Student: The target is protoporphyrinogen oxidase: MKTLILFSTRDGQTREIASYLASELKELGIQTDVANVHRIEEPQWENYDRVVIGASIRYGHYHSAFQEFVKKHATRLNSMPSAFYSVNLVARKPEKRTPQTNSYARKFLMNSQWRPDRCAVIAGALALPTLSLV

The starting antibody Fv is: VH: QVQLVQSGAEVKKPGASVKVSCKASGYTFTIDEINWMRQAPGQGLEWMGWIEPVFRNTKYADKFQGRVTFTLDTSISTAYMELSRLRSDDTAVYYCARDGPEDEYLAYWGQGTLVTVSS VL: DVVMTQSPLSLPVTLGQPASISCRSSQSLLDFPDITFLHWYLQKPGQSPQLLIYKVSNRFSGVPDRFSGSGSGTDFTLKISRVEAEDVGVYYCMQYLDTTATFGQGTKLEIK

Structure prediction before any mutation:
């Protein structure tokens, strides 16, 4: 059983969570690969039994290249067990929270036509070391 | 501790090829891409490209496209840069580097490998 | 390709005095999520480059607070509030906005 973890981030928080998940899966005897969405064109999907995708969101938006990647691969992602985690980047103004990230994640998934088996919204790298996945 | 250790200096003749190794330790080798740079004597830094370790995707700077190849051997946590059809102006110190914890800046560098191309 | 232009290329400075290095990019280095991908390196004589400042103004671990970075869009500045003898070397700005990186030409800092 091998899991692919793909991440999209420019500030490192989503990558840090991806590394944590990979470490937890390794302790359970599950092989994992972790890759940056912005550095790949075509994953070798046939090598994996499931996929986890994580992405950073700020001001209601994910990176446009990440959105395009998911749209391009939605059919393949829907053909296998998959999960999505959305990381709400902590604003530079701590008093300004964004409690609406669930709706942004749902809107993104609807527009992309990807239907993951699980979806989680995470409040930044203050971290969810106990986060578990599918 | 993140560490990149490169192979030793090489002397080559024009027309030959050189292969520089970069052995990584202190982190999970299979997460981040390895970048390659070079620096001719008395000159500035020049980015050559990168290879990402999972699918072996590469990006080469236009100047080197067609002459440079990046490869990996993940079983020994080692990246390789091979430059072919060497010219005297390929004489340089070659560096490998990888990102820091907040993507898109090269925080950890190898010690450099001097490649001398002389007739 | 993003062109990075540094000035001055040679910077003689009196010990204990401030120093300032300019870097300009041919396009904005601002991208999602409101981050600017401009970095500064120091290469001391005979050494590998070492990271000083990342993403405009963040000092890397172990870098003294006399180093500071500023700027936005296409114009950036590295400042040293009081130059010390150990600051001698060549300073480079670098952009890594997307999948390709570009260095400035370098600024050689020397003590007068």
């Amino acid at each position: 059983m091998k899991t692919l973890i793909l991440f999209s981030t420019r500030d490192g928080q989503t990558r840090e969570i991806a590394s944590y998940l990979a470490s937890e899966l390794k302790e359970l005897g599950i092989q994992t690969d972790v890759a940056n969405v912005h550095r790949i064109e075509e994953p070798q999907w046939e090598n994996y039994d499931r996929v986890v995708i994580g992405a950073s969101i700020r001001y209601g938006h994910y990176h446009s290249a990440f959105q395009e990647f998911v749209k391009k691969h939605a059919t393949r992602l829907n053909s296998m067990p998959s999960a999505f985690y959305s990381v709400n980047l902590v604003a530079r103004k701590p008093e300004k929270r964004t409690p609406q990230t669930n709706s942004y994640a749902r809107k993104f998934l609807m527009n992309s036509q990807w239907r993951p088996d699980r979806c989680a919204v995470i409040a930044g790298a203050l971290a969810l070391p106990t986060l578990s996945l599918v | 501790q993140v560490q990149l250790v490169q192979s030793g200096a090489e002397v080559k003749k024009p027309g030959a090829s050189v292969k520089v190794s970069c052995k990584a330790s202190g982190y999970t080798f299979t997460i981040d891409e390895i970048n390659w740079m070079r620096q001719a004597p008395g000159q500035g830094l020049e980015w050559m490209g990168w290879i990402e370790p999972v699918f072996r995707n590469t990006k080469y700077a236009d100047k080197f496209q067609g002459r440079v190849t990046f490869t990996l051997d993940t079983s020994i946590s080692t990246a390789y840069m091979e430059l072919s059809r060497l010219r005297s102006d390929d004489t340089a110190v070659y560096y490998c580097a990888r990102d820091g914890p907040e993507d898109e800046y090269l925080a950890y560098w190898g010690q450099g490998t001097l490649v001398t191309v002389s007739s | 390709d993003v062109v990075m232009t540094q000035s001055p290329l040679s910077l003689p400075v009196t010990l204990g005095q401030p120093a300032s290095i300019s870097c300009r990019s041919s396009q904005s280095l601002l991208d999602f999520p409101d981050i600017t991908f401009l970095h500064w390196y120091l290469q001391k004589p005979g050494q590998s480059p070492q990271l000083l400042i990342y993403k405009v103004s963040n000092r890397f671990s172990g870098v003294p607070d006399r180093f500071s970075g500023s700027g936005s869009g296409t114009d950036f500045t590295l400042k040293i509030s009081r130059v010390e003898a150990e600051d001698v070397g060549v300073y480079y700005c670098m952009q890594y906005l997307d999948t390709t990186a570009t260095f400035g030409q370098g600024t050689k800092l020397e003590i007068k």

Where do they meet?

Tutor: All structures and binding outcomes here are computed, not measured. Antibody residues are marked HC (heavy chain) or LC (light chain) and numbered sequentially along each chain; unmarked residues are the target's. The HC faces Arg15 on a helix, Arg39 in a loop, and a largely nonpolar patch around Ile40. The LC mainly meets the loops carrying Arg10 and Arg58 through His63. Each variant is compared with the working design, meaning the best so far.

Student: True or false: HC E33W would favor binding.

Tutor: False; it is predicted to disfavor binding strongly. HC Glu33, in CDR-H1, lies against Arg39 and forms a salt bridge with it. The variant has no reliable pose, but a bulky, neutral tryptophan cannot keep that charge pairing, a likely reason for the drop.

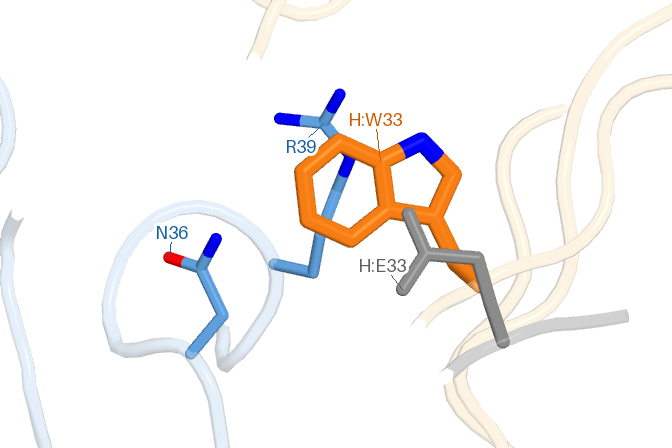
HC E33W, with the old side chain gray, the new one orange, and target Asn36 and Arg39 blue. Only one of the repeated predictions is pictured each time, with dashes for its possible hydrogen bonds; the text counts only contacts that most of the models share.

Student: Does LC D31Y improve affinity?

Tutor: No, predicted affinity drops sharply. LC Asp31, in CDR-L1, makes a salt bridge to Arg10 and a hydrogen bond to His63. Where tyrosine would sit is uncertain. It can hydrogen-bond, but it is uncharged and much longer, so it probably cannot serve the same partners.

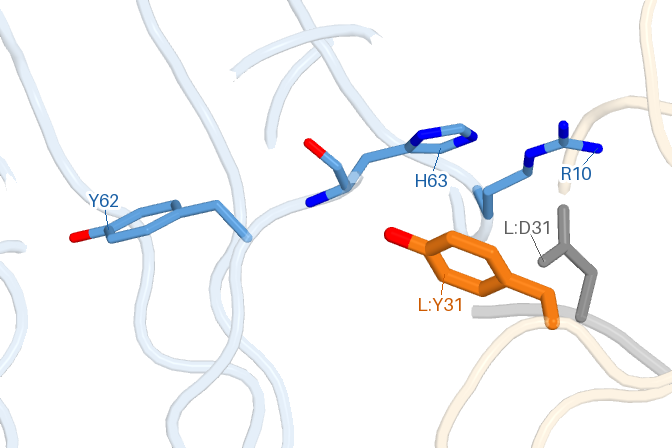
LC D31Y with target Arg10, Tyr62 and His63.

Student: Good or bad for binding: LC F32S?

Tutor: Very bad, by prediction. LC Phe32, also in CDR-L1, nestles against Ser56, Ile57, Arg58, His61, Tyr62 and His63. Serine's contacts cannot be assigned with confidence, but such a small side chain presumably leaves much of that surface uncovered.

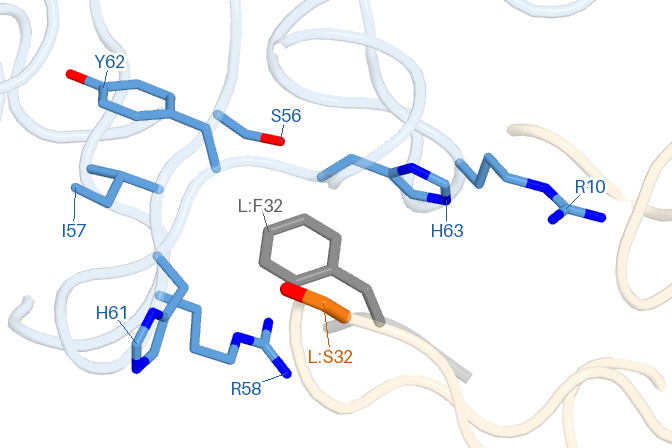
LC F32S with target Arg10, Ser56 to Arg58, and His61 to His63.

Student: True or false: LC F32N would favor binding.

Tutor: False; modelled binding is far worse, again without a dependable pose. Asparagine is larger than serine, but its polar amide seems a poor substitute for the broad, nonpolar face of the ring.

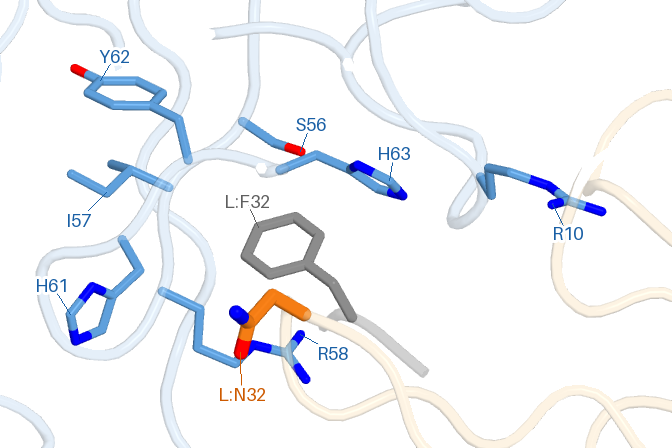
LC F32N with target Arg10, Ser56 to Arg58, and His61 to His63.

Student: Can you tell me whether LC P33N improves affinity?

Tutor: No, computed affinity falls steeply. LC Pro33 rests against Arg10, Arg58 and Leu89, and its backbone hydrogen-bonds to Arg58. The new arrangement is unresolved. Proline restricts the backbone, so asparagine may loosen CDR-L1 as well as alter its packing.

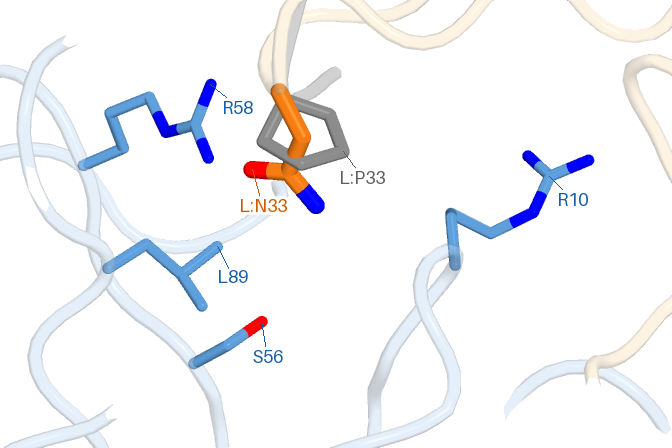
LC P33N with target Arg10, Ser56, Arg58 and Leu89.

Student: Is LC L97Y good or bad for binding?

Tutor: Bad, with a large predicted loss. LC Leu97, in CDR-L3, hydrogen-bonds to Arg10 through its backbone. Tyrosine could do likewise, so that contact does not explain the result, and there is no trustworthy new pose to consult.

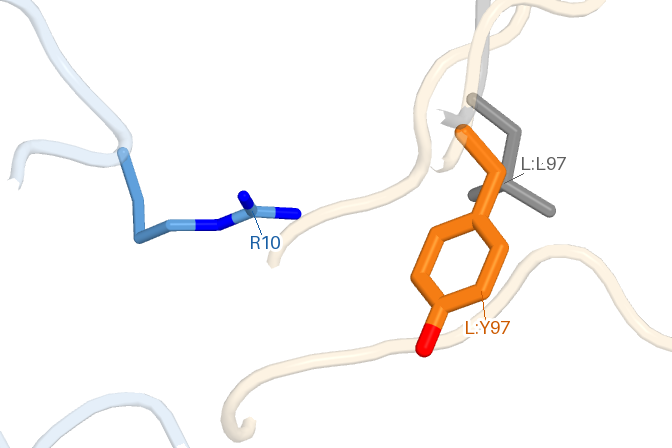
LC L97Y with target Arg10.

Student: True or false: relative to the working design, LC F32M would favor binding.

Tutor: False; it is expected to disfavor binding, though less than serine or asparagine there. Its placement is uncertain, but methionine's nonpolar bulk may replace some of the phenylalanine's packing without matching its flat shape.

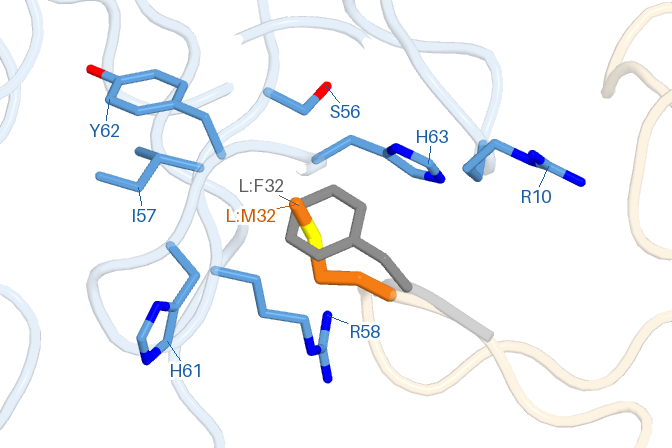
LC F32M with target Arg10, Ser56 to Arg58, and His61 to His63.

Student: Does affinity improve with HC V54F?

Tutor: No, predicted affinity is much lower. HC Val54, in CDR-H2, sits against the target's strand residues Asp33 and Ala35. No convincing pose emerges for the variant. Both side chains are nonpolar, which suggests that size or shape is the problem.

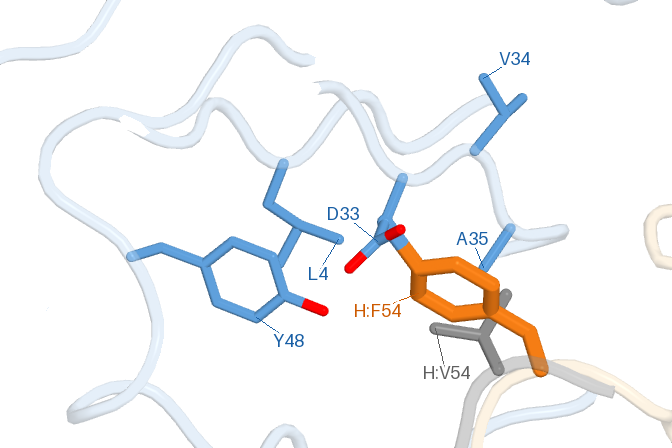
HC V54F with target Leu4, Asp33, Val34, Ala35 and Tyr48.

Student: Good or bad for binding: LC D34N?

Tutor: Neither; computed binding is about the same. In CDR-L1, LC Asp34 only grazes Arg58, and the asparagine only grazes Tyr59, so the charge appears to matter little here. The starting Fv remains the working design.

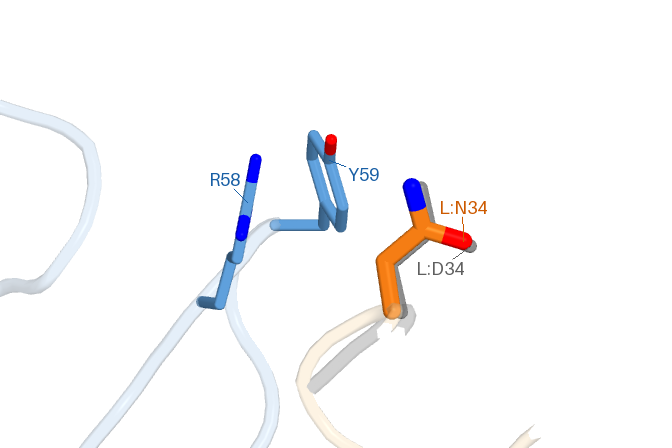
LC D34N with target Arg58 and Tyr59.

Student: True or false: HC E102G would favor binding.

Tutor: True, by prediction, and this variant becomes the working design. HC Glu102, in CDR-H3, presses against Asp11, putting negative charges together. Glycine gives up that contact and merely brushes Arg15. The gain may come from relieving repulsion, or from giving the loop more freedom.

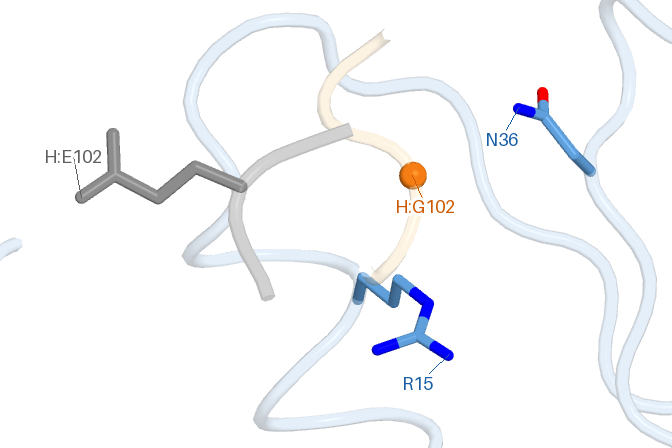
HC E102G, with the old binder laid onto the new pose, beside target Arg15 and Asn36.

Student: Tell me whether HC D32Y improves affinity.

Tutor: Yes, predicted affinity improves, and the mutation is carried forward. HC Asp32, in CDR-H1, forms a salt bridge with Arg15, whereas tyrosine lies against that arginine. HC Glu33 picks up a salt bridge to Arg15, and HC Ile31 gains a backbone hydrogen bond to it and contact with Ser19, though LC Phe32 loses Ser56. Aromatic rings suit arginine's flat guanidinium group, so tyrosine plausibly adds packing while a neighbor supplies the charge.

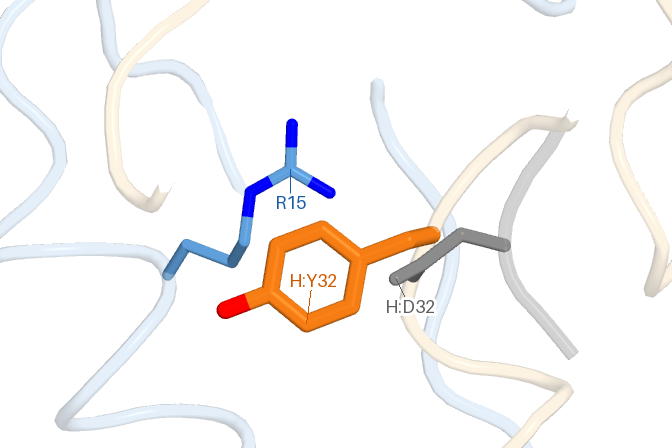
HC D32Y with target Arg15.

Student: Is LC P33E good or bad for binding?

Tutor: Bad; modelled binding weakens, so proline stays. Glutamate still touches Arg58, but the backbone hydrogen bond and the packing with Arg10 and Leu89 disappear. LC Phe37 also loses Arg10, while HC Asp103 gains a hydrogen bond to Asn36. The glutamate makes no salt bridge despite the nearby arginines, and its charge apparently cannot make up for proline's shape.

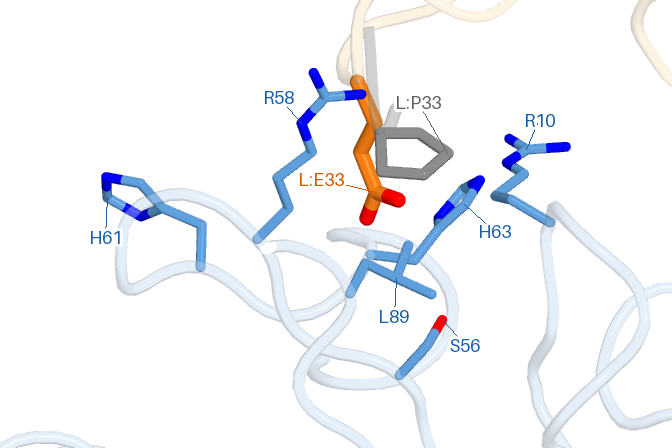
LC P33E with target Arg10, Ser56, Arg58, His61, His63 and Leu89.

Student: True or false: LC F37E would favor binding.

Tutor: True; computed binding improves, and the mutation joins the working design. LC Phe37, in CDR-L1, leans on Arg10, which the glutamate hardly reaches. HC Glu104 and LC Phe32 now pack against Arg10, and HC Asp103 hydrogen-bonds to Asn36. In exchange, HC Ile31 loses Ser19, HC Glu33 its bridge to Arg15, and LC Lys55 its hydrogen bond to the Arg10 backbone. The benefit may be indirect, through repacking and a more negative environment around Arg10.

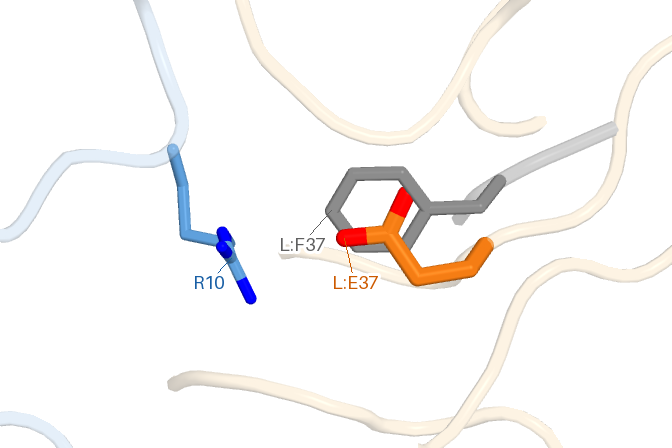
LC F37E with target Arg10.

Student: Does LC P33M improve affinity?

Tutor: No, predicted affinity drops greatly. In the current working design, LC Pro33 contacts Arg58, Tyr59 and His61. Methionine contacts Arg10, Arg58, Tyr62 and His63, and keeps the backbone hydrogen bond to Arg58. LC Lys55 regains its bond to Arg10, but HC Glu104 and LC Phe32 lose their packing there, and LC Asp31 loses its bond to His63. As with asparagine and glutamate, the likely cost is losing a compact, rigid residue that positions its neighbors.

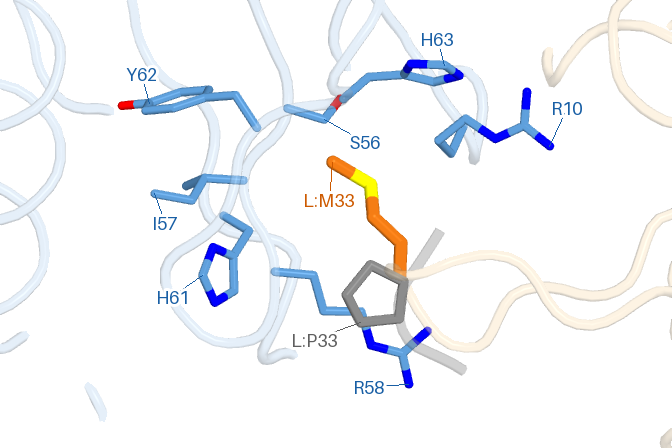
LC P33M with target Arg10, Ser56 to Arg58, and His61 to His63.

Student: Which design ranks best overall?

Tutor: The one combining HC E102G, HC D32Y and LC F37E, predicted to bind far better than the start: VH: QVQLVQSGAEVKKPGASVKVSCKASGYTFTIYEINWMRQAPGQGLEWMGWIEPVFRNTKYADKFQGRVTFTLDTSISTAYMELSRLRSDDTAVYYCARDGPGDEYLAYWGQGTLVTVSS VL: DVVMTQSPLSLPVTLGQPASISCRSSQSLLDFPDITELHWYLQKPGQSPQLLIYKVSNRFSGVPDRFSGSGSGTDFTLKISRVEAEDVGVYYCMQYLDTTATFGQGTKLEIK

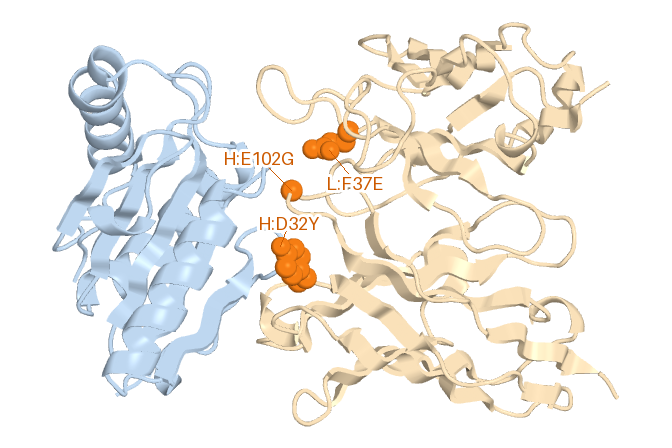
The whole final complex, with the target pale blue, the binder pale orange, and side chains that differ from the start as orange spheres.

Student: What does this target want from a binder?

Tutor: The predictions favor acidic and aromatic side chains arranged around its arginines. In the confidently modelled final interface, Arg39 pairs with HC Glu33, HC Asp99 and HC Glu104, flanked by HC Trp50 and LC Tyr96. Arg10 pairs with LC Asp31, HC Asp103 and HC Glu104, with glutamate preferred to phenylalanine nearby at LC position 37. Arg15 takes a salt bridge from HC Asp103 and packing from HC Tyr32.

They also favor an aromatic ring at LC position 32 and proline at LC position 33, against the Arg58 loop. In CDR-H2, compact HC Val54 suits the strand, while HC Phe55 covers the patch around Ile40. They argue against replacing that LC ring or proline, against large aromatics at HC positions 33 and 54 or LC positions 31 and 97, and probably against an acid at HC position 102, beside the target's Asp11.